# Side-chain chemistry at the interface between a minibinder and YhcF

A protein surface that mixes small residues with long, charged ones poses two chemical problems at once. A binder must cover the low-lying, nonpolar parts closely, yet avoid burying nearby charges and backbone polar groups without partners. The site examined here had this character, and lay on the GntR-family DNA-binding transcriptional regulator YhcF from Dermacoccaceae. All structures and effects described below were computed, and remain predictions unverified by experiment.

Target sequence, possibly one domain of the protein: MFIPQRNAAVAGENAKVFTIDRESAQPTYEQICDQVAEGVRAGDFVVGSKLPTVRGLAADLRIAPGTVAKAYTELERSGLIVTRGRAGTFICAGQDTAAEELERAARELVVRVRRWNPARADVLAVVEQALKQDGIN

Starting 69-residue minibinder: SSEEDAEAMVLELKAAGGISLESFSAAELREEREIYRELKEKVAGRPEYNRILDQGIASVERELARQAQ

The binder met the target through two helices and the loop between them. Each variant was made from, and compared with, the baseline, meaning the best design up to that point.

## Leu13Trp

The Leu13Trp mutation seemed to hurt predicted binding severely. Leu13, in the binder's first helix, had rested on target Pro65 and Ala69, whereas the variant could not be placed reliably. The large, rigid indole probably did not fit a space shaped for leucine.

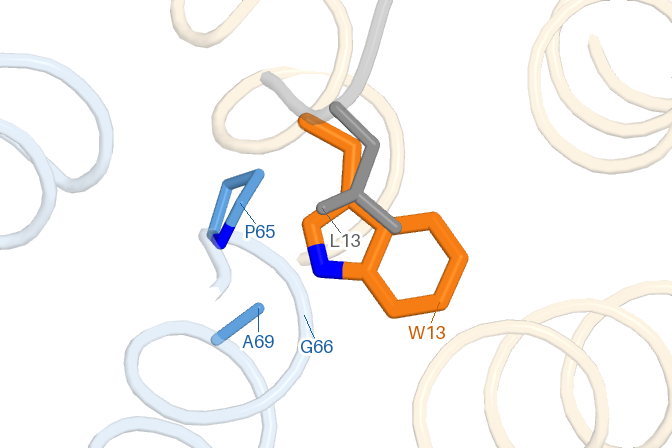
Leu13Trp near target Pro65, Gly66 and Ala69, with the old side chain in gray, the new one in orange and target residues in blue. In every panel, a dashed line is a polar contact in that particular model; the text goes by what most predictions agree on, which may be fewer bonds.

## Phe24Tyr

Set against the baseline, Phe24Tyr was predicted to bind far less well. Phe24, in the binder's loop, had lain against target Ile63 and Ala64. One added hydroxyl left the binding mode uncertain, suggesting that this contact was intolerant of a polar group or of extra length.

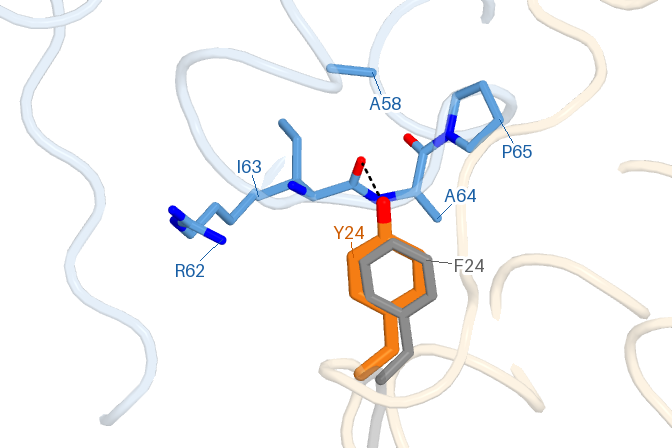
Phe24Tyr beside target Arg62, Ile63 and Ala64.

## Glu28Arg

With Glu28Arg, predicted binding went down. Glu28, in the binder's second helix, had formed a salt bridge with target Arg22. No dependable complex emerged for the variant, in which charge reversal may have turned that attraction into repulsion.

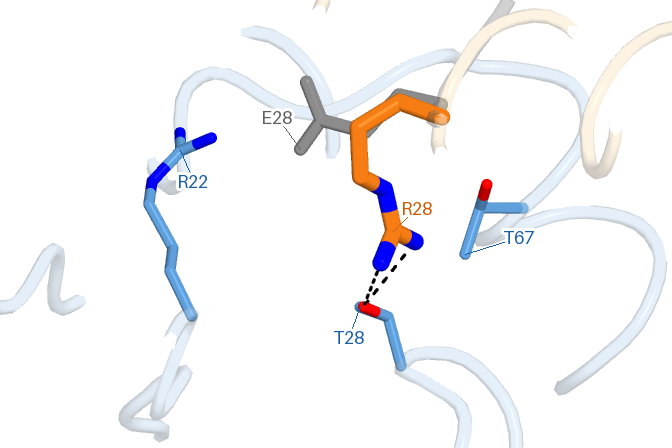
Glu28Arg near target Arg22, Thr28 and Thr67.

## Met9Phe

The binder bearing Met9Phe underperformed the baseline in the model. Met9, in the first helix, had touched target Ala69, but the variant's position was unresolved. A flexible methionine can mould itself to a surface in ways that a flat ring perhaps could not.

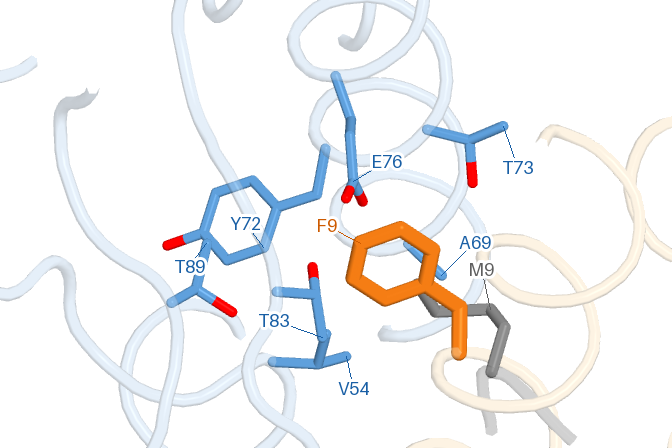
Met9Phe near target Ala69, Tyr72 and Thr73.

## Ile19Trp

With Ile19Trp in place, binding was expected to be poorer. The binder's loop residue Ile19 had leaned on target Arg55 and Pro65. Tryptophan can stack against both kinds of residue, but no trustworthy arrangement was found, possibly because it was too bulky here.

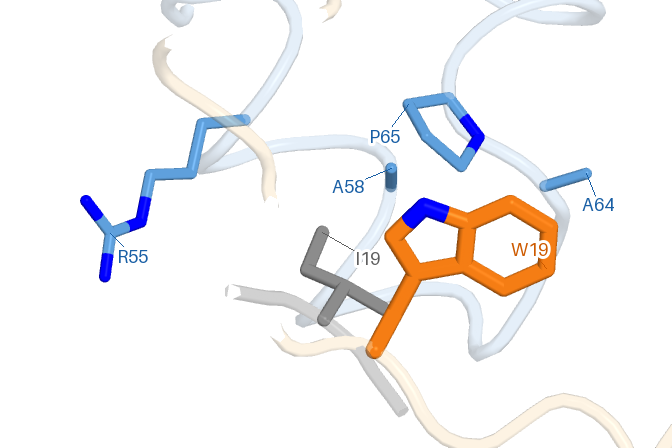
Ile19Trp beside target Arg55 and Pro65.

## Leu13Val

The prediction for Leu13Val was a fall in binding. The model could not settle on a complex, and the shorter valine may have failed to reach target Pro65 and Ala69. Together with the tryptophan result, this suggested a requirement for intermediate size at binder position 13.

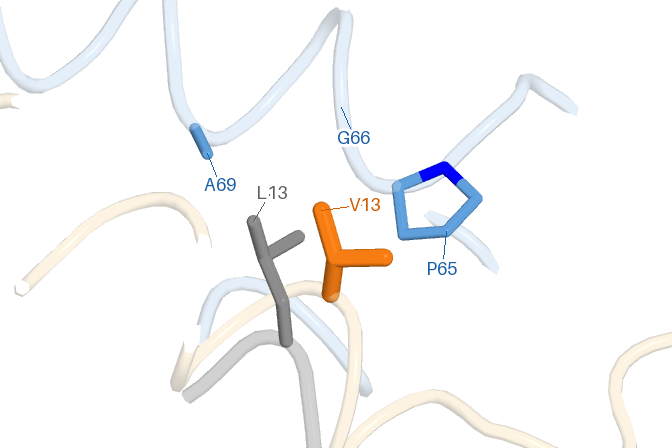
Leu13Val near target Pro65, Gly66 and Ala69.

## Glu28Tyr

Glu28Tyr appeared to weaken modelled binding. The neutral ring could not reproduce the salt bridge to target Arg22, and the variant's placement was doubtful. Since both replacements of binder Glu28 fared worse, loss of the negative charge was the simplest shared explanation.

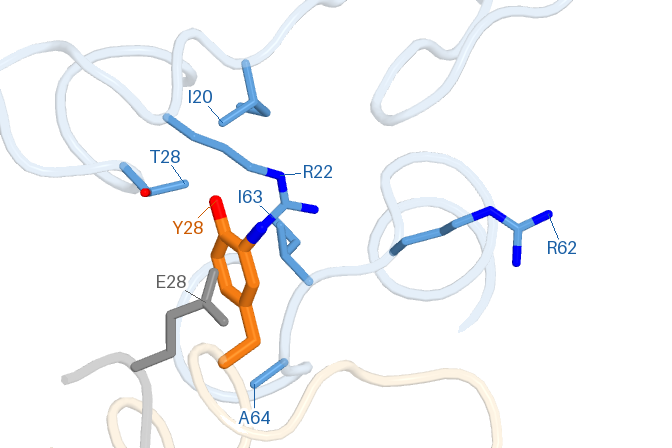
Glu28Tyr near target Arg22, Thr28 and Ile63.

## Phe24Lys

Compared with the baseline, Phe24Lys was computed to be greatly inferior. It replaced the binder ring that covered target Ile63 and Ala64 with a flexible, charged chain, and yielded no credible complex. Lysine probably offered too little nonpolar surface while being costly to remove from water.

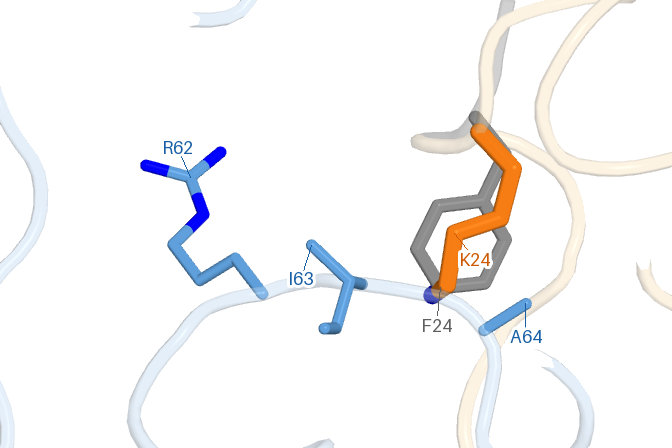
Phe24Lys beside target Arg62, Ile63 and Ala64.

## Glu12Phe

For Glu12Phe, computed binding declined. Glu12, in the binder's first helix, had lain against target Val54. A hydrophobic replacement might have suited such a neighbour, but the variant had no well-defined position, and the contacts did not explain the loss.

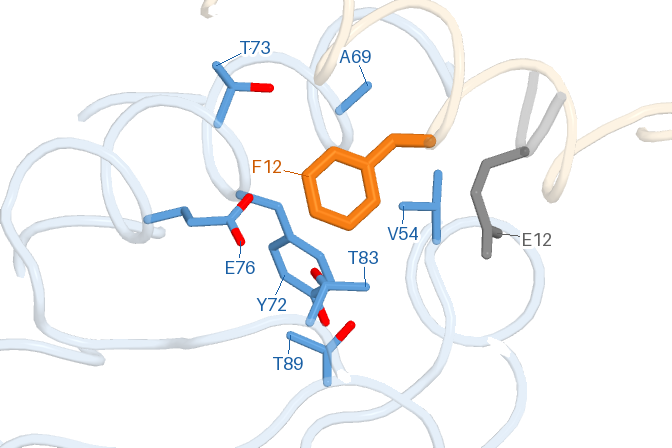
Glu12Phe near target Val54, Ala69 and Tyr72.

## Ala16Val

The binder carrying Ala16Val fell far short of the baseline in predicted binding. Ala16, in the first helix, had fitted against target Arg55 and Pro65. No reliable docking remained with valine, whose two extra methyl groups probably crowded a close approach and are also less suited to a helix.

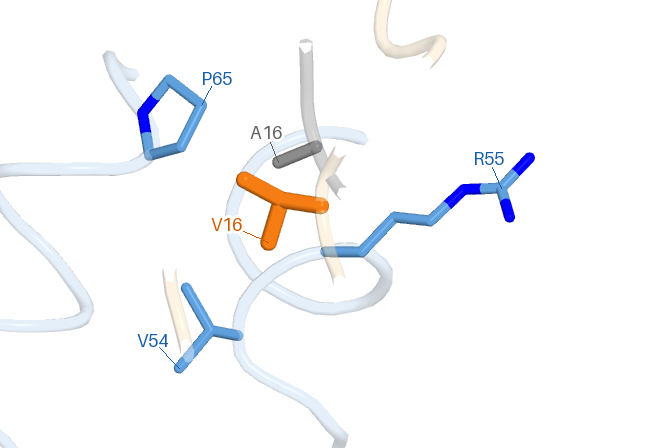
Ala16Val beside target Val54, Arg55 and Pro65.

## Phe24Glu

Once Phe24Glu was made, binding was predicted to be much poorer. A carboxylate replaced the binder ring over target Ile63 and Ala64, and the complex again became uncertain. With hydroxyl, positive and negative groups all disfavoured, the position appeared to need a nonpolar side chain.

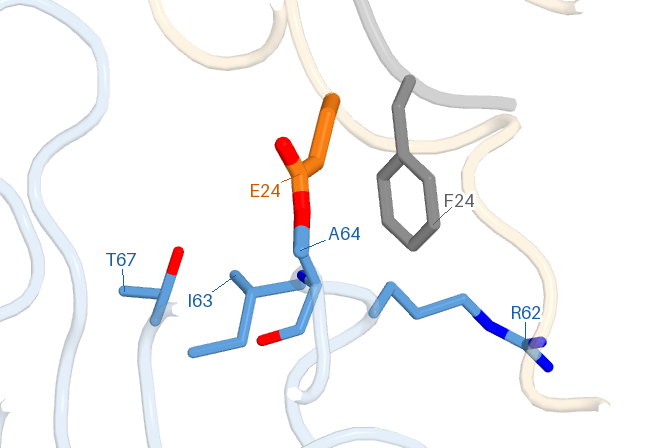
Phe24Glu near target Arg62, Ile63 and Ala64.

## Glu32Leu

The computed verdict on Glu32Leu was a steep drop in binding. Glu32, in the binder's second helix, had lain along target Ala64, Pro65 and Gly66 and hydrogen-bonded to the backbone of Gly66 and Thr67. A carboxylate suits the exposed amides at the start of a helix. Leucine cannot accept these bonds, which may explain why no convincing complex was obtained.

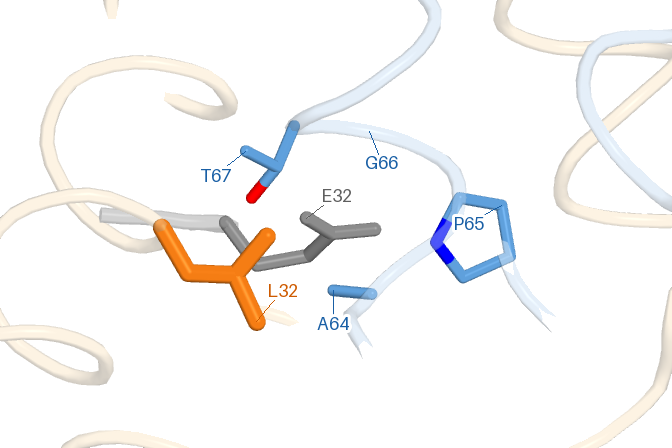
Glu32Leu beside target Ala64, Pro65, Gly66 and Thr67.

## Leu39Phe

Leu39Phe seemed to help predicted binding greatly. Leu39, in the binder's second helix, had made no consistent contact with the target, whereas phenylalanine reached target Ala69. Binder Asp5 also came to touch target Glu76, and binder Met9 met target Tyr72. The longer ring probably filled a gap above the small alanine and helped seat the first helix. This variant became the baseline.

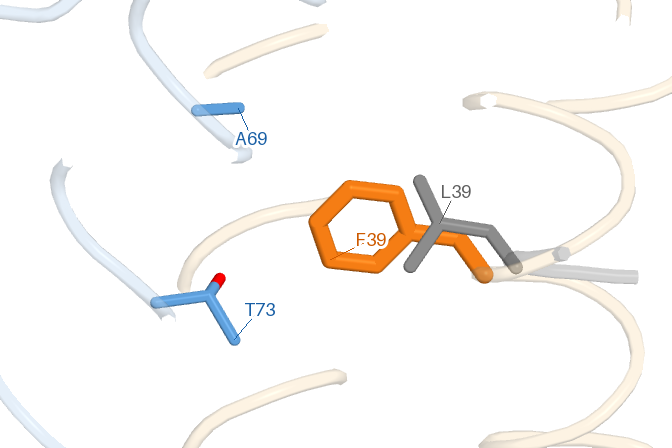
Leu39Phe near target Ala69 and Thr73.

## Asp5Phe

Set against the new baseline, Asp5Phe was predicted to be superior. Asp5, in the binder's first helix, had placed a negative charge beside target Glu76. Phenylalanine kept contact with Glu76 and extended to target Tyr72, Thr73, Ile81, Val82, Thr83 and Thr89, spanning helix and strands. Binder Glu12 gained target Thr53, while binder Ile19 left target Pro65.

The gain plausibly combined relief of charge repulsion with burial of the ring, although the two could not be separated. Asp5Phe was carried forward alongside Leu39Phe.

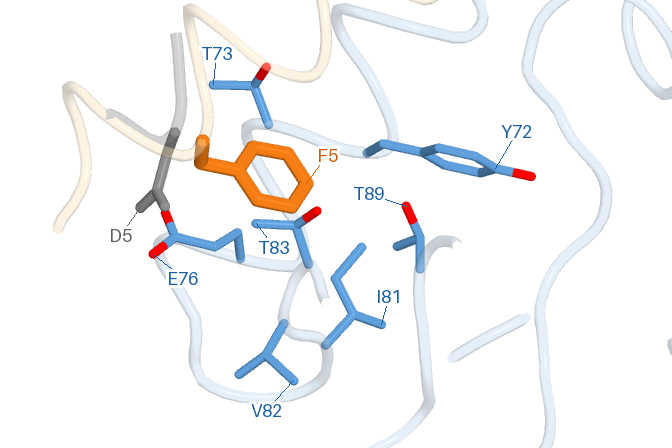
Asp5Phe among target Tyr72, Thr73, Glu76, Ile81, Val82, Thr83 and Thr89.

## Phe5Tyr

With Phe5Tyr, expected binding went down. The tyrosine hydrogen-bonded to the backbone of target Tyr72 but lost the ring's contacts with Ile81, Val82 and Thr89. Binder Glu32 regained a bond to the target Thr67 backbone, while binder Ala8 and Glu12 parted from target Thr83 and Thr53, respectively. The hydroxyl seemingly shifted the ring away from the strands, at a cost the new bonds did not repay. Phe5 was retained.

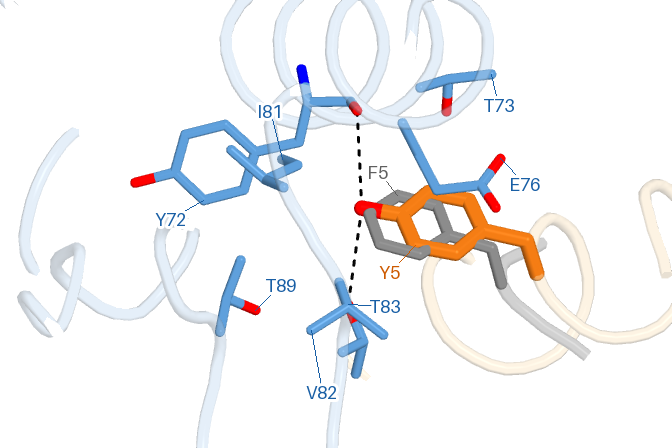
Phe5Tyr among target Tyr72, Thr73, Glu76, Ile81, Val82, Thr83 and Thr89.

## Ala8Tyr

The binder bearing Ala8Tyr performed much like the baseline in the model. Ala8, in the first helix, had touched target Thr83. Tyrosine kept this contact, reached target Gly85 and hydrogen-bonded to its backbone. Binder Met9 gained target Val54, but binder Glu12 lost target Thr53. The gains may have been offset or too exposed to matter, and the mutation was not adopted.

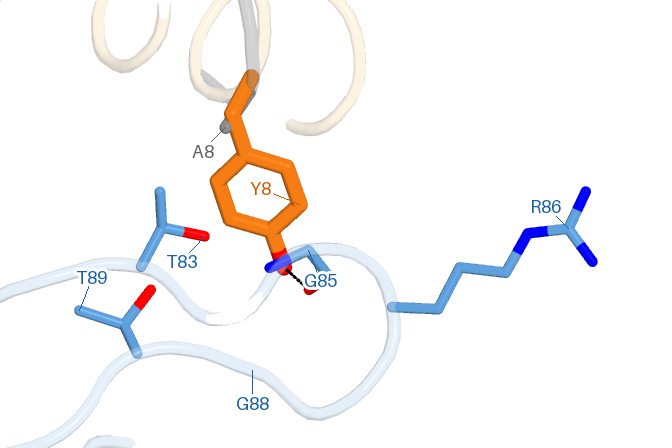
Ala8Tyr near target Thr83, Gly85 and Arg86.

## Glu32Leu in the Asp5Phe/Leu39Phe background

When Glu32Leu was made in this baseline, predicted binding was far poorer. Leucine still touched target Ala64 and Gly66, but lost Pro65 and the hydrogen bond to the Gly66 backbone. Binder Ile19 and Phe39 gained target Pro65 and Lys70, respectively, whereas binder Glu12 and Phe24 lost target Thr53 and Arg62. A large penalty in both backgrounds suggested that nonpolar contact could not replace the carboxylate's bond to the backbone.

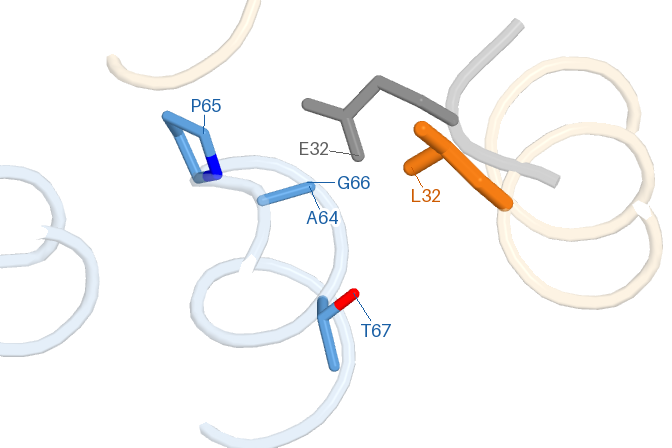
Glu32Leu in the Asp5Phe/Leu39Phe binder, beside target Ala64, Pro65, Gly66 and Thr67.

## The resulting design and the requirements of the site

The best design overall was Asp5Phe/Leu39Phe, which had a confidently modelled interface and was predicted to bind far better than the starting binder.

Final sequence: SSEEFAEAMVLELKAAGGISLESFSAAELREEREIYREFKEKVAGRPEYNRILDQGIASVERELARQAQ

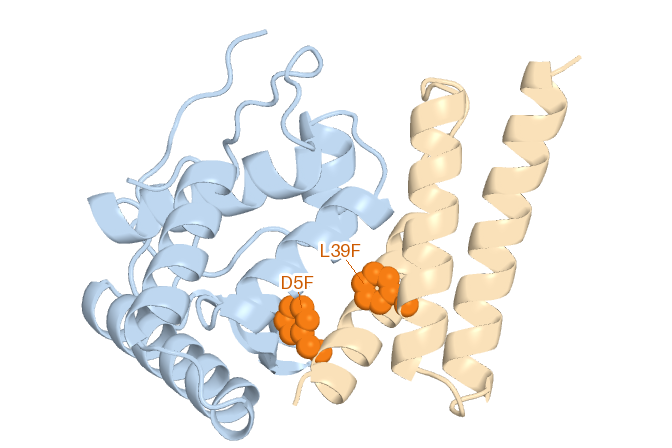
The final complex, with the target in pale blue, the binder in pale orange and the Asp5Phe/Leu39Phe side chains as orange spheres.

The predictions favoured phenylalanine at three binder positions: 5, between the target's Tyr72 helix and its strands; 24, against target Ile63 and Ala64; and 39, over target Ala69. Around target Arg55, Pro65 and Ala69, they favoured closely fitted nonpolar residues on the binder, namely flexible Met9, medium-sized Leu13 and Ile19, and small Ala16. Position 8 accepted alanine or tyrosine.

The preferred polar anchor was binder Glu32, bonded to the target Gly66 backbone. Binder Glu12, which bonded to the target Val54 backbone in the final model, was also worth keeping. Glutamate was favoured at position 28 in the starting design, although its salt bridge was absent from the final interface. Binder Glu38 paired with target Lys70, but was never varied.

The features to avoid, on these predictions, were added bulk at binder positions 9, 12, 13, 16 and 19, shortening at 13, a hydroxyl on the ring at 5 or 24, a charge at 24, an acid facing target Glu76 and, especially, loss of the hydrogen-bond acceptor at 32.